# Reading a minibinder's interface, mutation by mutation

The target is a Fis family transcriptional regulator from Catenovulum agarivorans.

Target sequence: MAQIKPMPKQNQKLTQKQIKQLDKQIVRQLTQVCHLAQNEIDGFEWLTHVVDYANLAKSLKVILVFATSEQRVNAQREHANKIKAWVVEYLQPLDITFSNIDKQIQFDSEQACNNQHNGNWQYRLTCLH

Starting binder: QESELLKYYKSIALKAKKSPEFKERLREVYRKFARGEISEEEVDRFFEENGFPGFLISPNEEKRRELLLGMLKFIVELAEAEQ

The two are predicted to dock like this:
Amino acid sequence: MAQIKPMPKQNQKLTQKQIKQLDKQIVRQLTQVCHLAQNEIDGFEWLTHVVDYANLAKSLKVILVFATSEQRVNAQREHANKIKAWVVEYLQPLDITFSNIDKQIQFDSEQACNNQHNGNWQYRLTCLH
Amino acid sequence: QESELLKYYKSIALKAKKSPEFKERLREVYRKFARGEISEEEVDRFFEENGFPGFLISPNEEKRRELLLGMLKFIVELAEAEQ
Repeated sequence: MAQIKPMPKQNQKLTQKQIKQLDKQIVRQLTQVCHLAQNEIDGFEWLTHVVDYANLAKSLKVILVFATSEQRVNAQREHANKIKAWVVEYLQPLDITFSNIDKQIQFDSEQACNNQHNGNWQYRLTCLH
Repeated sequence: QESELLKYYKSIALKAKKSPEFKERLREVYRKFARGEISEEEVDRFFEENGFPGFLISPNEEKRRELLLGMLKFIVELAEAEQ
């Protein structure tokens, strides 16, 4: 058989190299969302993502972190649709589809982490569902 | 119910509990990274070489280092837990 282009059986399995490359691309695209949020939304501090690449569309979460809990509440009330639109727009070039964007974009605050987990983000992020 | 992130950390900690060699390498990576002796890329490569994708990434460089250091500490603590 001639050299067959590497194509995972069933098109569901990514190699470790492919996963690393895709994650770098997600980071690059979400960095642009981060800059938009810093420029346009009061209290925005940083964002991160969590994902299981075996189930990307259902597991990808983007967590936006605000300085205070009140700023988080205000941003979620006033800007959630805009933020969702930014995330969809910037991840679209990677062909990433969200199965439930409303649950997969989450809002948090440094104040809540300090009050509830003494600033330990690693532990707090493991408590997200 | 466990988050995907907790499942990821537990899988690494379980490997460390089953393999003293991996556990010691994990401790050494943590110590070296905390001391500034290895880069974030070297930590990422360590996980990749051991079959774990690197997915806890913040676009803020200073925050990313803080999160990565905390991740290593948390995993080491899970690996050393009596349970």

All structures and effects here are computed, not measured, and each verdict comes from comparing predicted interfaces.

## 1. I57M/L68P

Problem: What do a loop methionine and a helix 4 proline do?

Solution: I57M/L68P is predicted to be harmful. Originally, I57 rests against target V27, while L68 has no stable partner. The variant cannot be placed reliably. Proline may disrupt the helix, but either mutation could be responsible.

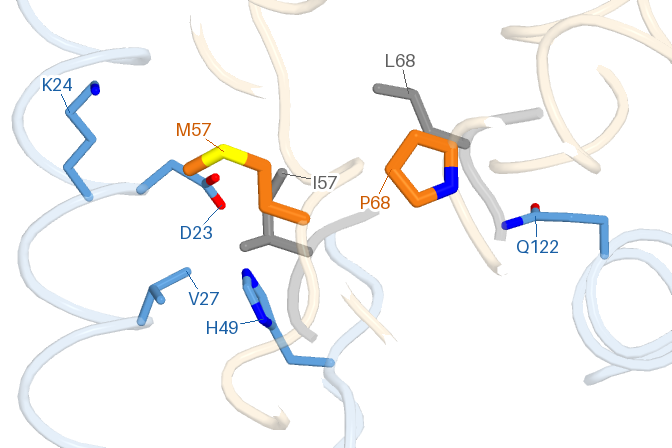
I57M/L68P with target D23, K24, V27, H49 and Q122; close-ups show old side chains in gray, new ones in orange and target residues in blue. The close-ups each come from a single predicted structure, whose polar contacts are dashed; the description keeps to bonds found in a majority of the models.

## 2. G70H

Problem: How does histidine compare with glycine in helix 4?

Solution: The predicted effect of G70H is negative. Glycine only grazes target Q122, and histidine only grazes G119 and Q122. The ring adds bulk without a firm contact, though that does little to explain the loss.

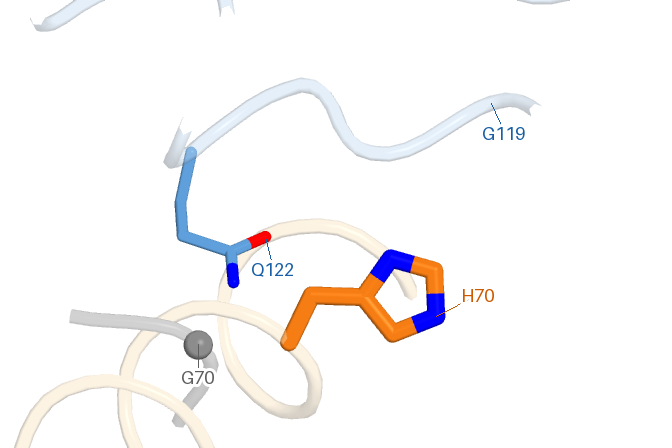
G70H with target G119 and Q122.

## 3. K63M/L67T

Problem: What follows from methionine and threonine in helix 4?

Solution: K63M/L67T is predicted to be very harmful. K63 normally lies against target W46 and forms a salt bridge with E110. L67 meets target W46 and W121, and its backbone hydrogen-bonds to Q122. The variant's pose is uncertain, but losing both the charge and a large hydrophobic side chain plausibly undermines this patch.

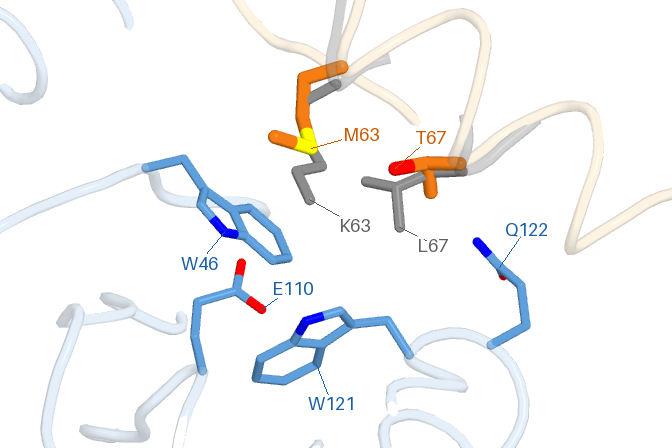
K63M/L67T, laid onto the earlier pose, with target W46, E110, W121 and Q122.

## 4. E4V/F74Y

Problem: How do valine in helix 1 and tyrosine in helix 4 fare?

Solution: E4V/F74Y is predicted to be helpful and becomes the current lead. E4 puts a negative charge beside target D52, and valine keeps that contact without the likely repulsion. Y74 settles against target Q122, whereas F74 has no consistent contact. Either change could account for the gain.

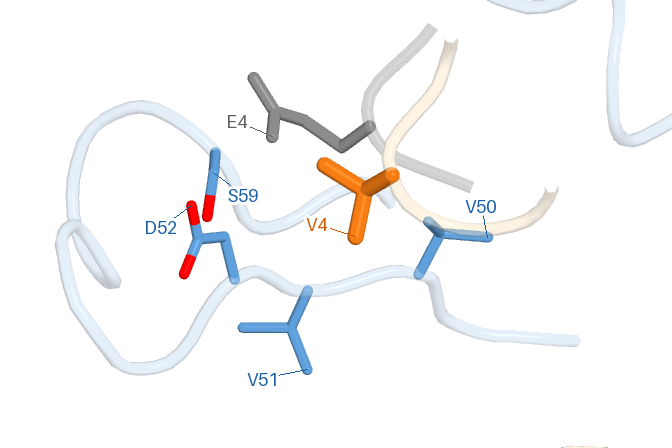
E4V with target V50, V51 and D52.

## 5. E49D/L56Y

Problem: What about a shorter acid in helix 3 and an aromatic loop residue?

Solution: For E49D/L56Y the predicted effect is positive, and both mutations carry forward. D49 forms a salt bridge with target K20, which E49 only brushes. Y56 keeps leucine's contact with target W46 and adds a hydrogen bond to Q122, which binder M71 now also meets. Their contributions cannot be separated here.

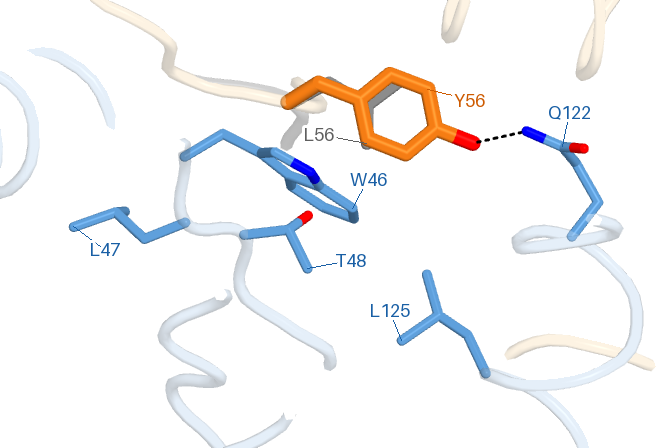
L56Y with target W46, T48 and Q122.

## 6. L6I/P53V

Problem: What do beta-branched residues do in helix 1 and the loop?

Solution: L6I/P53V has a strongly negative predicted effect. Position 6 retains target T126. P53 scarcely reaches target D23, while valine lies against target I19, D23 and Y53. The added contacts do not explain the result; losing proline's backbone constraint might.

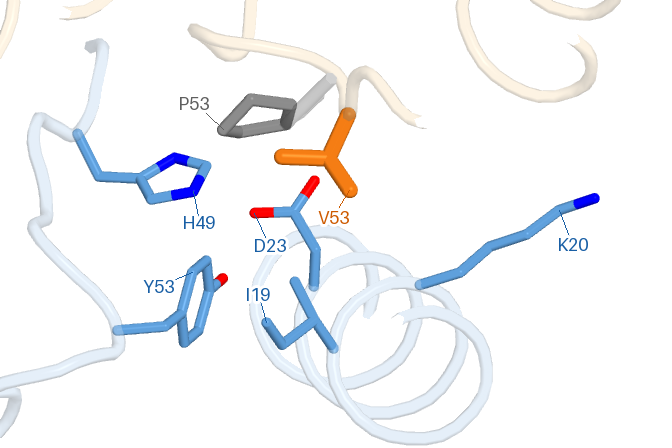
P53V with target I19, D23 and Y53.

## 7. D49E/P53E

Problem: What happens with glutamate in both helix 3 and the loop?

Solution: D49E/P53E is predicted to be harmless, but no improvement, so the current lead stays. Position 49 loses its salt bridge to target K20, and E53 leans on target D23. Neither that bridge nor the proline seems indispensable, although the changes might offset each other.

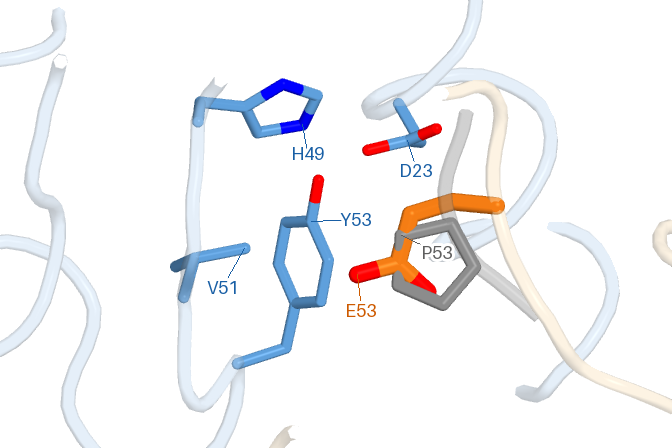
P53E with target D23, H49 and Y53.

## 8. Y56F

Problem: What does removing the loop tyrosine's hydroxyl do?

Solution: Y56F makes essentially no predicted difference and is not kept. The hydrogen bond to target Q122 disappears, but the ring stays against W46 and the backbone bonds to T48. Binder V4 also gains target V50 and V51. The ring probably matters more than its hydroxyl.

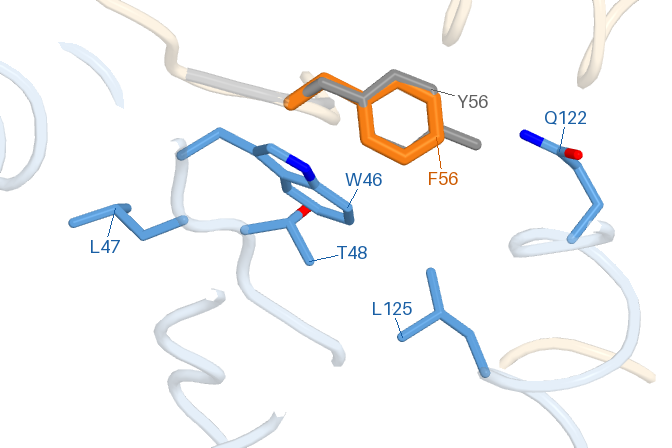
Y56F with target W46, T48 and Q122.

## 9. Y9F/D49G

Problem: How do phenylalanine in helix 1 and glycine in helix 3 fare?

Solution: The predicted effect of Y9F/D49G is sharply negative. Position 9 keeps target T126 but loses Q122, and position 49 loses K20. The binder shifts, breaking E48's salt bridge to target K24 and moving Y56 from target W46 to V27. Glycine may loosen helix 3, but neither mutation is isolated.

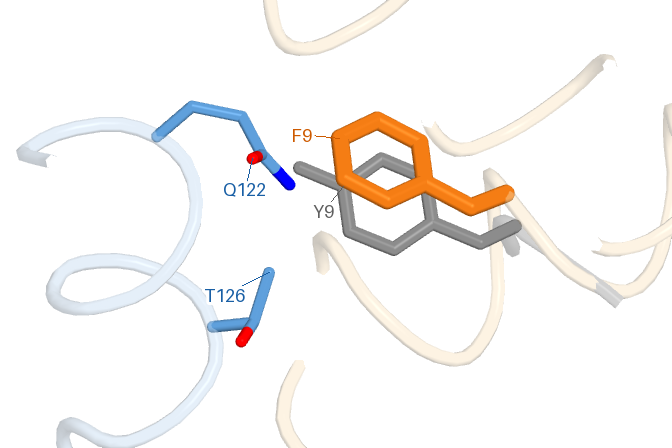
Y9F with target Q122 and T126, the old binder laid onto the new pose.

## 10. Y74D

Problem: How does aspartate compare with tyrosine in helix 4?

Solution: Y74D is predicted to be very harmful. Tyrosine spans target Q122 and Y123, while aspartate reaches only Q122, and binder M71 loses its contact there. A small, charged group seems a poor substitute for a broad ring on this surface.

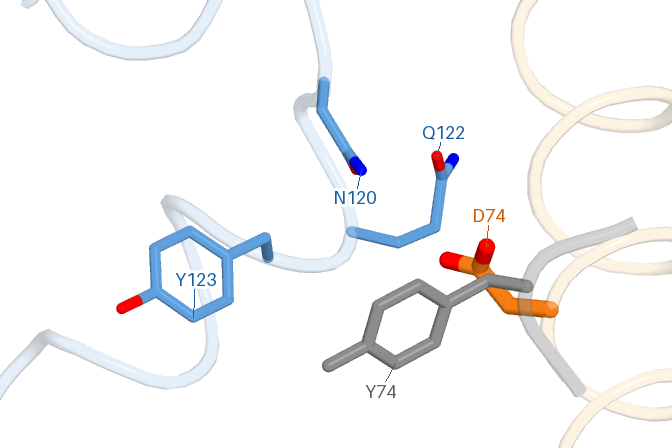
Y74D with target Q122 and Y123.

## 11. D49R

Problem: What does a charge reversal in helix 3 do?

Solution: D49R has a negative predicted effect. The salt bridge to target K20 vanishes, arginine finds no lasting partner, and binder P59 loses target C34. Since glutamate also lacks the bridge yet is tolerated in variant 7, repulsion from K20 may be the problem.

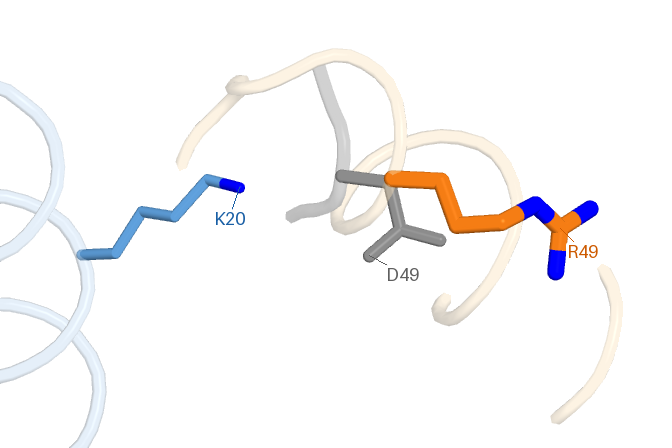
D49R with target K20.

## 12. P59A

Problem: What happens when a loop proline becomes alanine?

Solution: P59A is predicted to do substantial harm. Proline sits against target C34 and Q38, but alanine meets W46 as the binder shifts. The binder's E48, G54 and Y56 lose their links to target K24, D23 and W46, respectively. Proline's rigid ring probably keeps the loop in register.

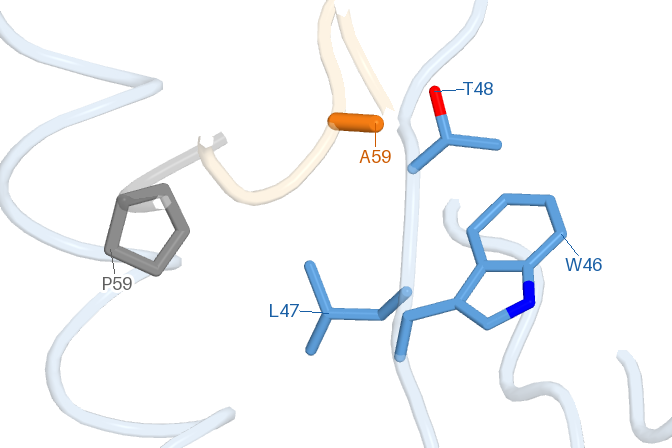
P59A with target W46, L47 and T48, the old binder laid onto the new pose.

## 13. K63W/M71Y

Problem: How does helix 4 respond to a pair of aromatics?

Solution: For K63W/M71Y, the predicted effect is strongly negative. Tryptophan touches target E45, W46 and E110 but cannot replace lysine's salt bridge. Y71, like methionine, meets target Q122. The pose moves and binder Y9 loses Q122, perhaps because of the added bulk, the missing charge or both.

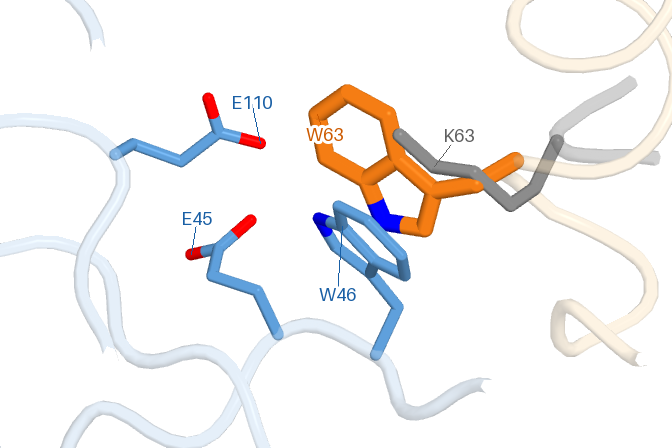
K63W with target E45, W46 and E110, the old binder laid onto the new pose.

## 14. M71S

Problem: What does serine do in place of helix 4's methionine?

Solution: M71S is predicted to be helpful, giving a new current lead. Methionine presses against target Q122, which serine merely skims. In the binder's loop, P53 gains target V51 while S58 loses E45 and W46. The contacts offer no clear explanation, though a small side chain may ease crowding around Q122.

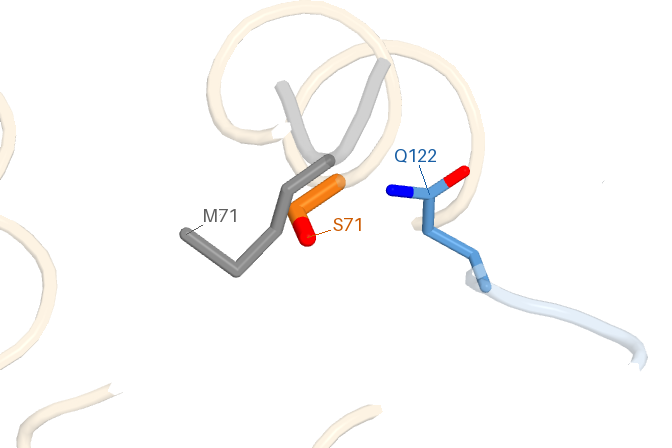
M71S with target Q122.

## 15. E48L/A79V

Problem: What follows from more hydrophobic residues in helices 3 and 4?

Solution: E48L/A79V is predicted to be harmful. E48 forms salt bridges with target K20 and K24. Leucine touches these and D23 but offers no charge, and position 79 has no regular target contact either way. The lost bridges are the likelier cause, even though binder D49 pairs with K20.

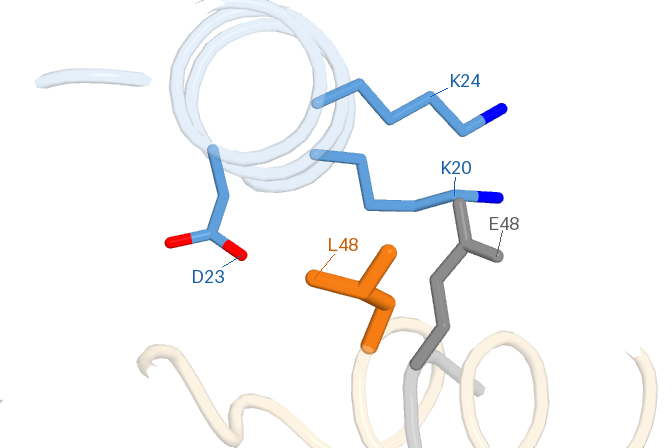
E48L with target K20, D23 and K24.

## 16. L67F

Problem: How does phenylalanine compare with leucine in helix 4?

Solution: The predicted effect of L67F is large and negative. Leucine nestles against target W46 and W121, whereas phenylalanine meets Q122 and L125 and lacks the backbone bond to Q122. The binder shifts, and its L5, L6 and Y8 lose target contacts. The ring apparently fits poorly by the tryptophans.

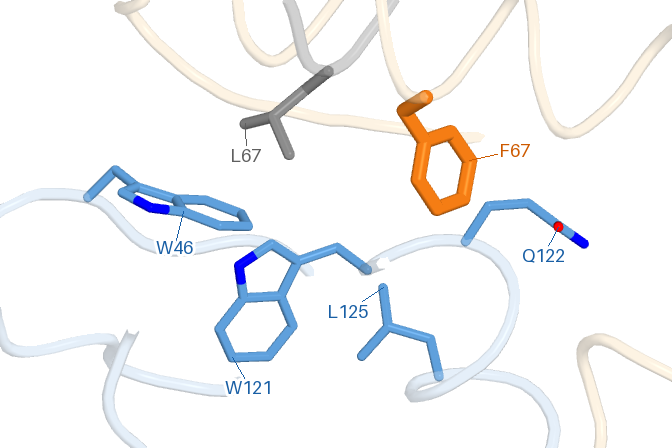
L67F with target W46, W121, Q122 and L125.

## 17. E48K/L67M

Problem: What about lysine in helix 3 with methionine in helix 4?

Solution: E48K/L67M is predicted to be very harmful. M67 preserves leucine's contacts with target W46, W121 and Q122. K48 trades salt bridges to target K20 and K24 for one to D23, leaving a positive charge beside those lysines. That reversal is the stronger suspect, though methionine is not cleared.

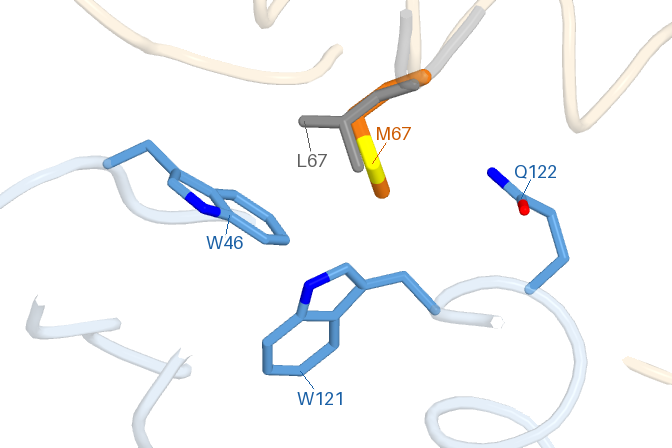
L67M with target W46, W121 and Q122.

## 18. D49V/P53V

Problem: How does valine fare in both helix 3 and the loop?

Solution: D49V/P53V has a strongly negative predicted effect. D49 only grazes target K20 in the current lead, and valine has no stable contact. Position 53 moves from target V51 to D23, while binder Y8 and G54 lose hydrogen bonds to target V51 and H49. Valine may reshape the loop, but neither mutation is tested alone.

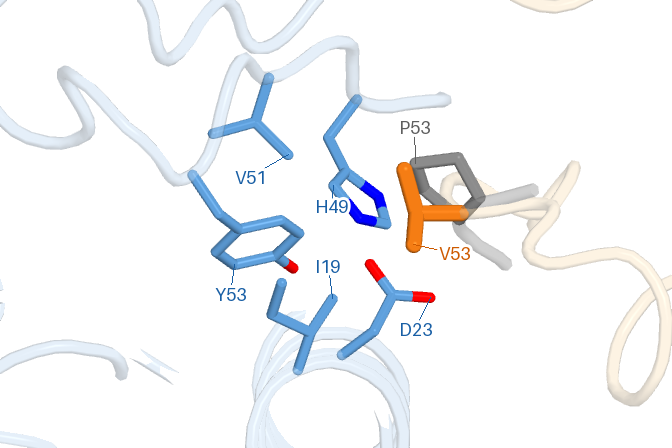
P53V with target D23, H49 and V51.

## 19. V4L/P53L

Problem: What does leucine do in both helix 1 and the loop?

Solution: V4L/P53L is predicted to be highly harmful. L4 adds target V50 and V51 to valine's contact with D52, but binder L5 loses V50. Position 53 again swaps target V51 for D23, and binder G54 loses H49. Leucine may displace its neighbor in helix 1, or suit acidic D23 poorly, although glutamate's tolerance there argues against a simple rule.

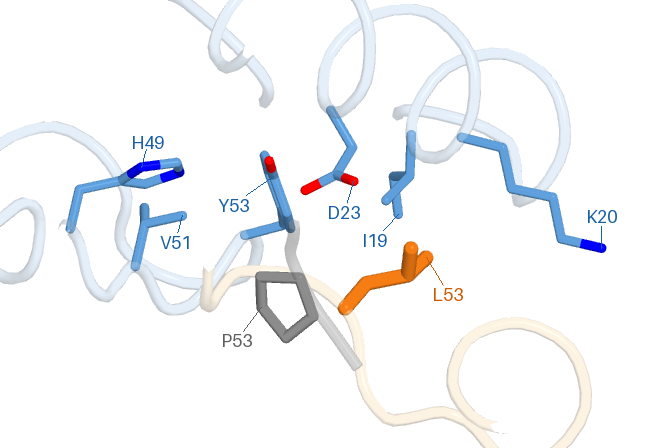
P53L with target D23, H49 and V51.

## What this target wants

The best design is variant 14, carrying E4V/E49D/L56Y/M71S/F74Y. It is predicted to be far better than the start, with a confidently modelled interface.

Final binder: QESVLLKYYKSIALKAKKSPEFKERLREVYRKFARGEISEEEVDRFFEDNGFPGFYISPNEEKRRELLLGSLKYIVELAEAEQ

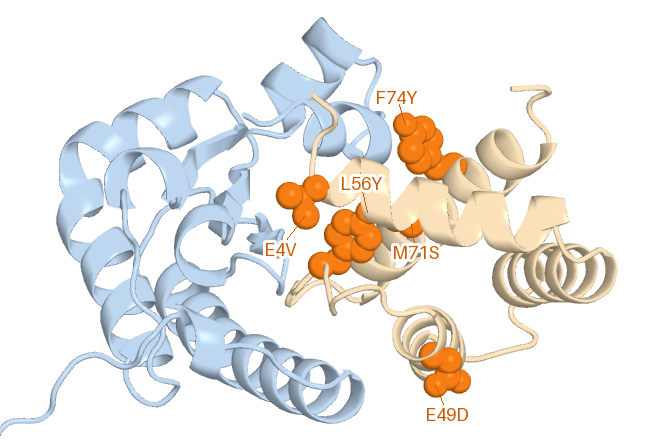
The final complex, with the target pale blue, the binder pale orange and side chains that differ from the start as orange spheres.

Around target W46 and W121, the predictions favor leucine at binder position 67, a positive K63 facing target E110, and an aromatic ring at 56. In the binder's loop, hydrophobic I57 covers target V27, L30, T31, C34 and L47, while rigid P59 meets C34 and Q38. Backbone hydrogen bonds from binder G54, Y56 and I57 secure this stretch.

Opposite target K20 and K24, they favor acids at binder positions 48 and 49. Near target Q122, they favor tyrosine at 74 and a small serine at 71. Binder helix 1 carries the remaining contacts, with uncharged V4 beside target D52 and L5, L6 and Y9 against T126.

The predictions disfavor positive charge near the target's lysines, phenylalanine at 67, histidine at 70, aspartate at 74 and alanine at 59. Valine and leucine at 53 also look risky, though both appear only alongside other mutations. Extra contacts alone are no sign of a better predicted interface.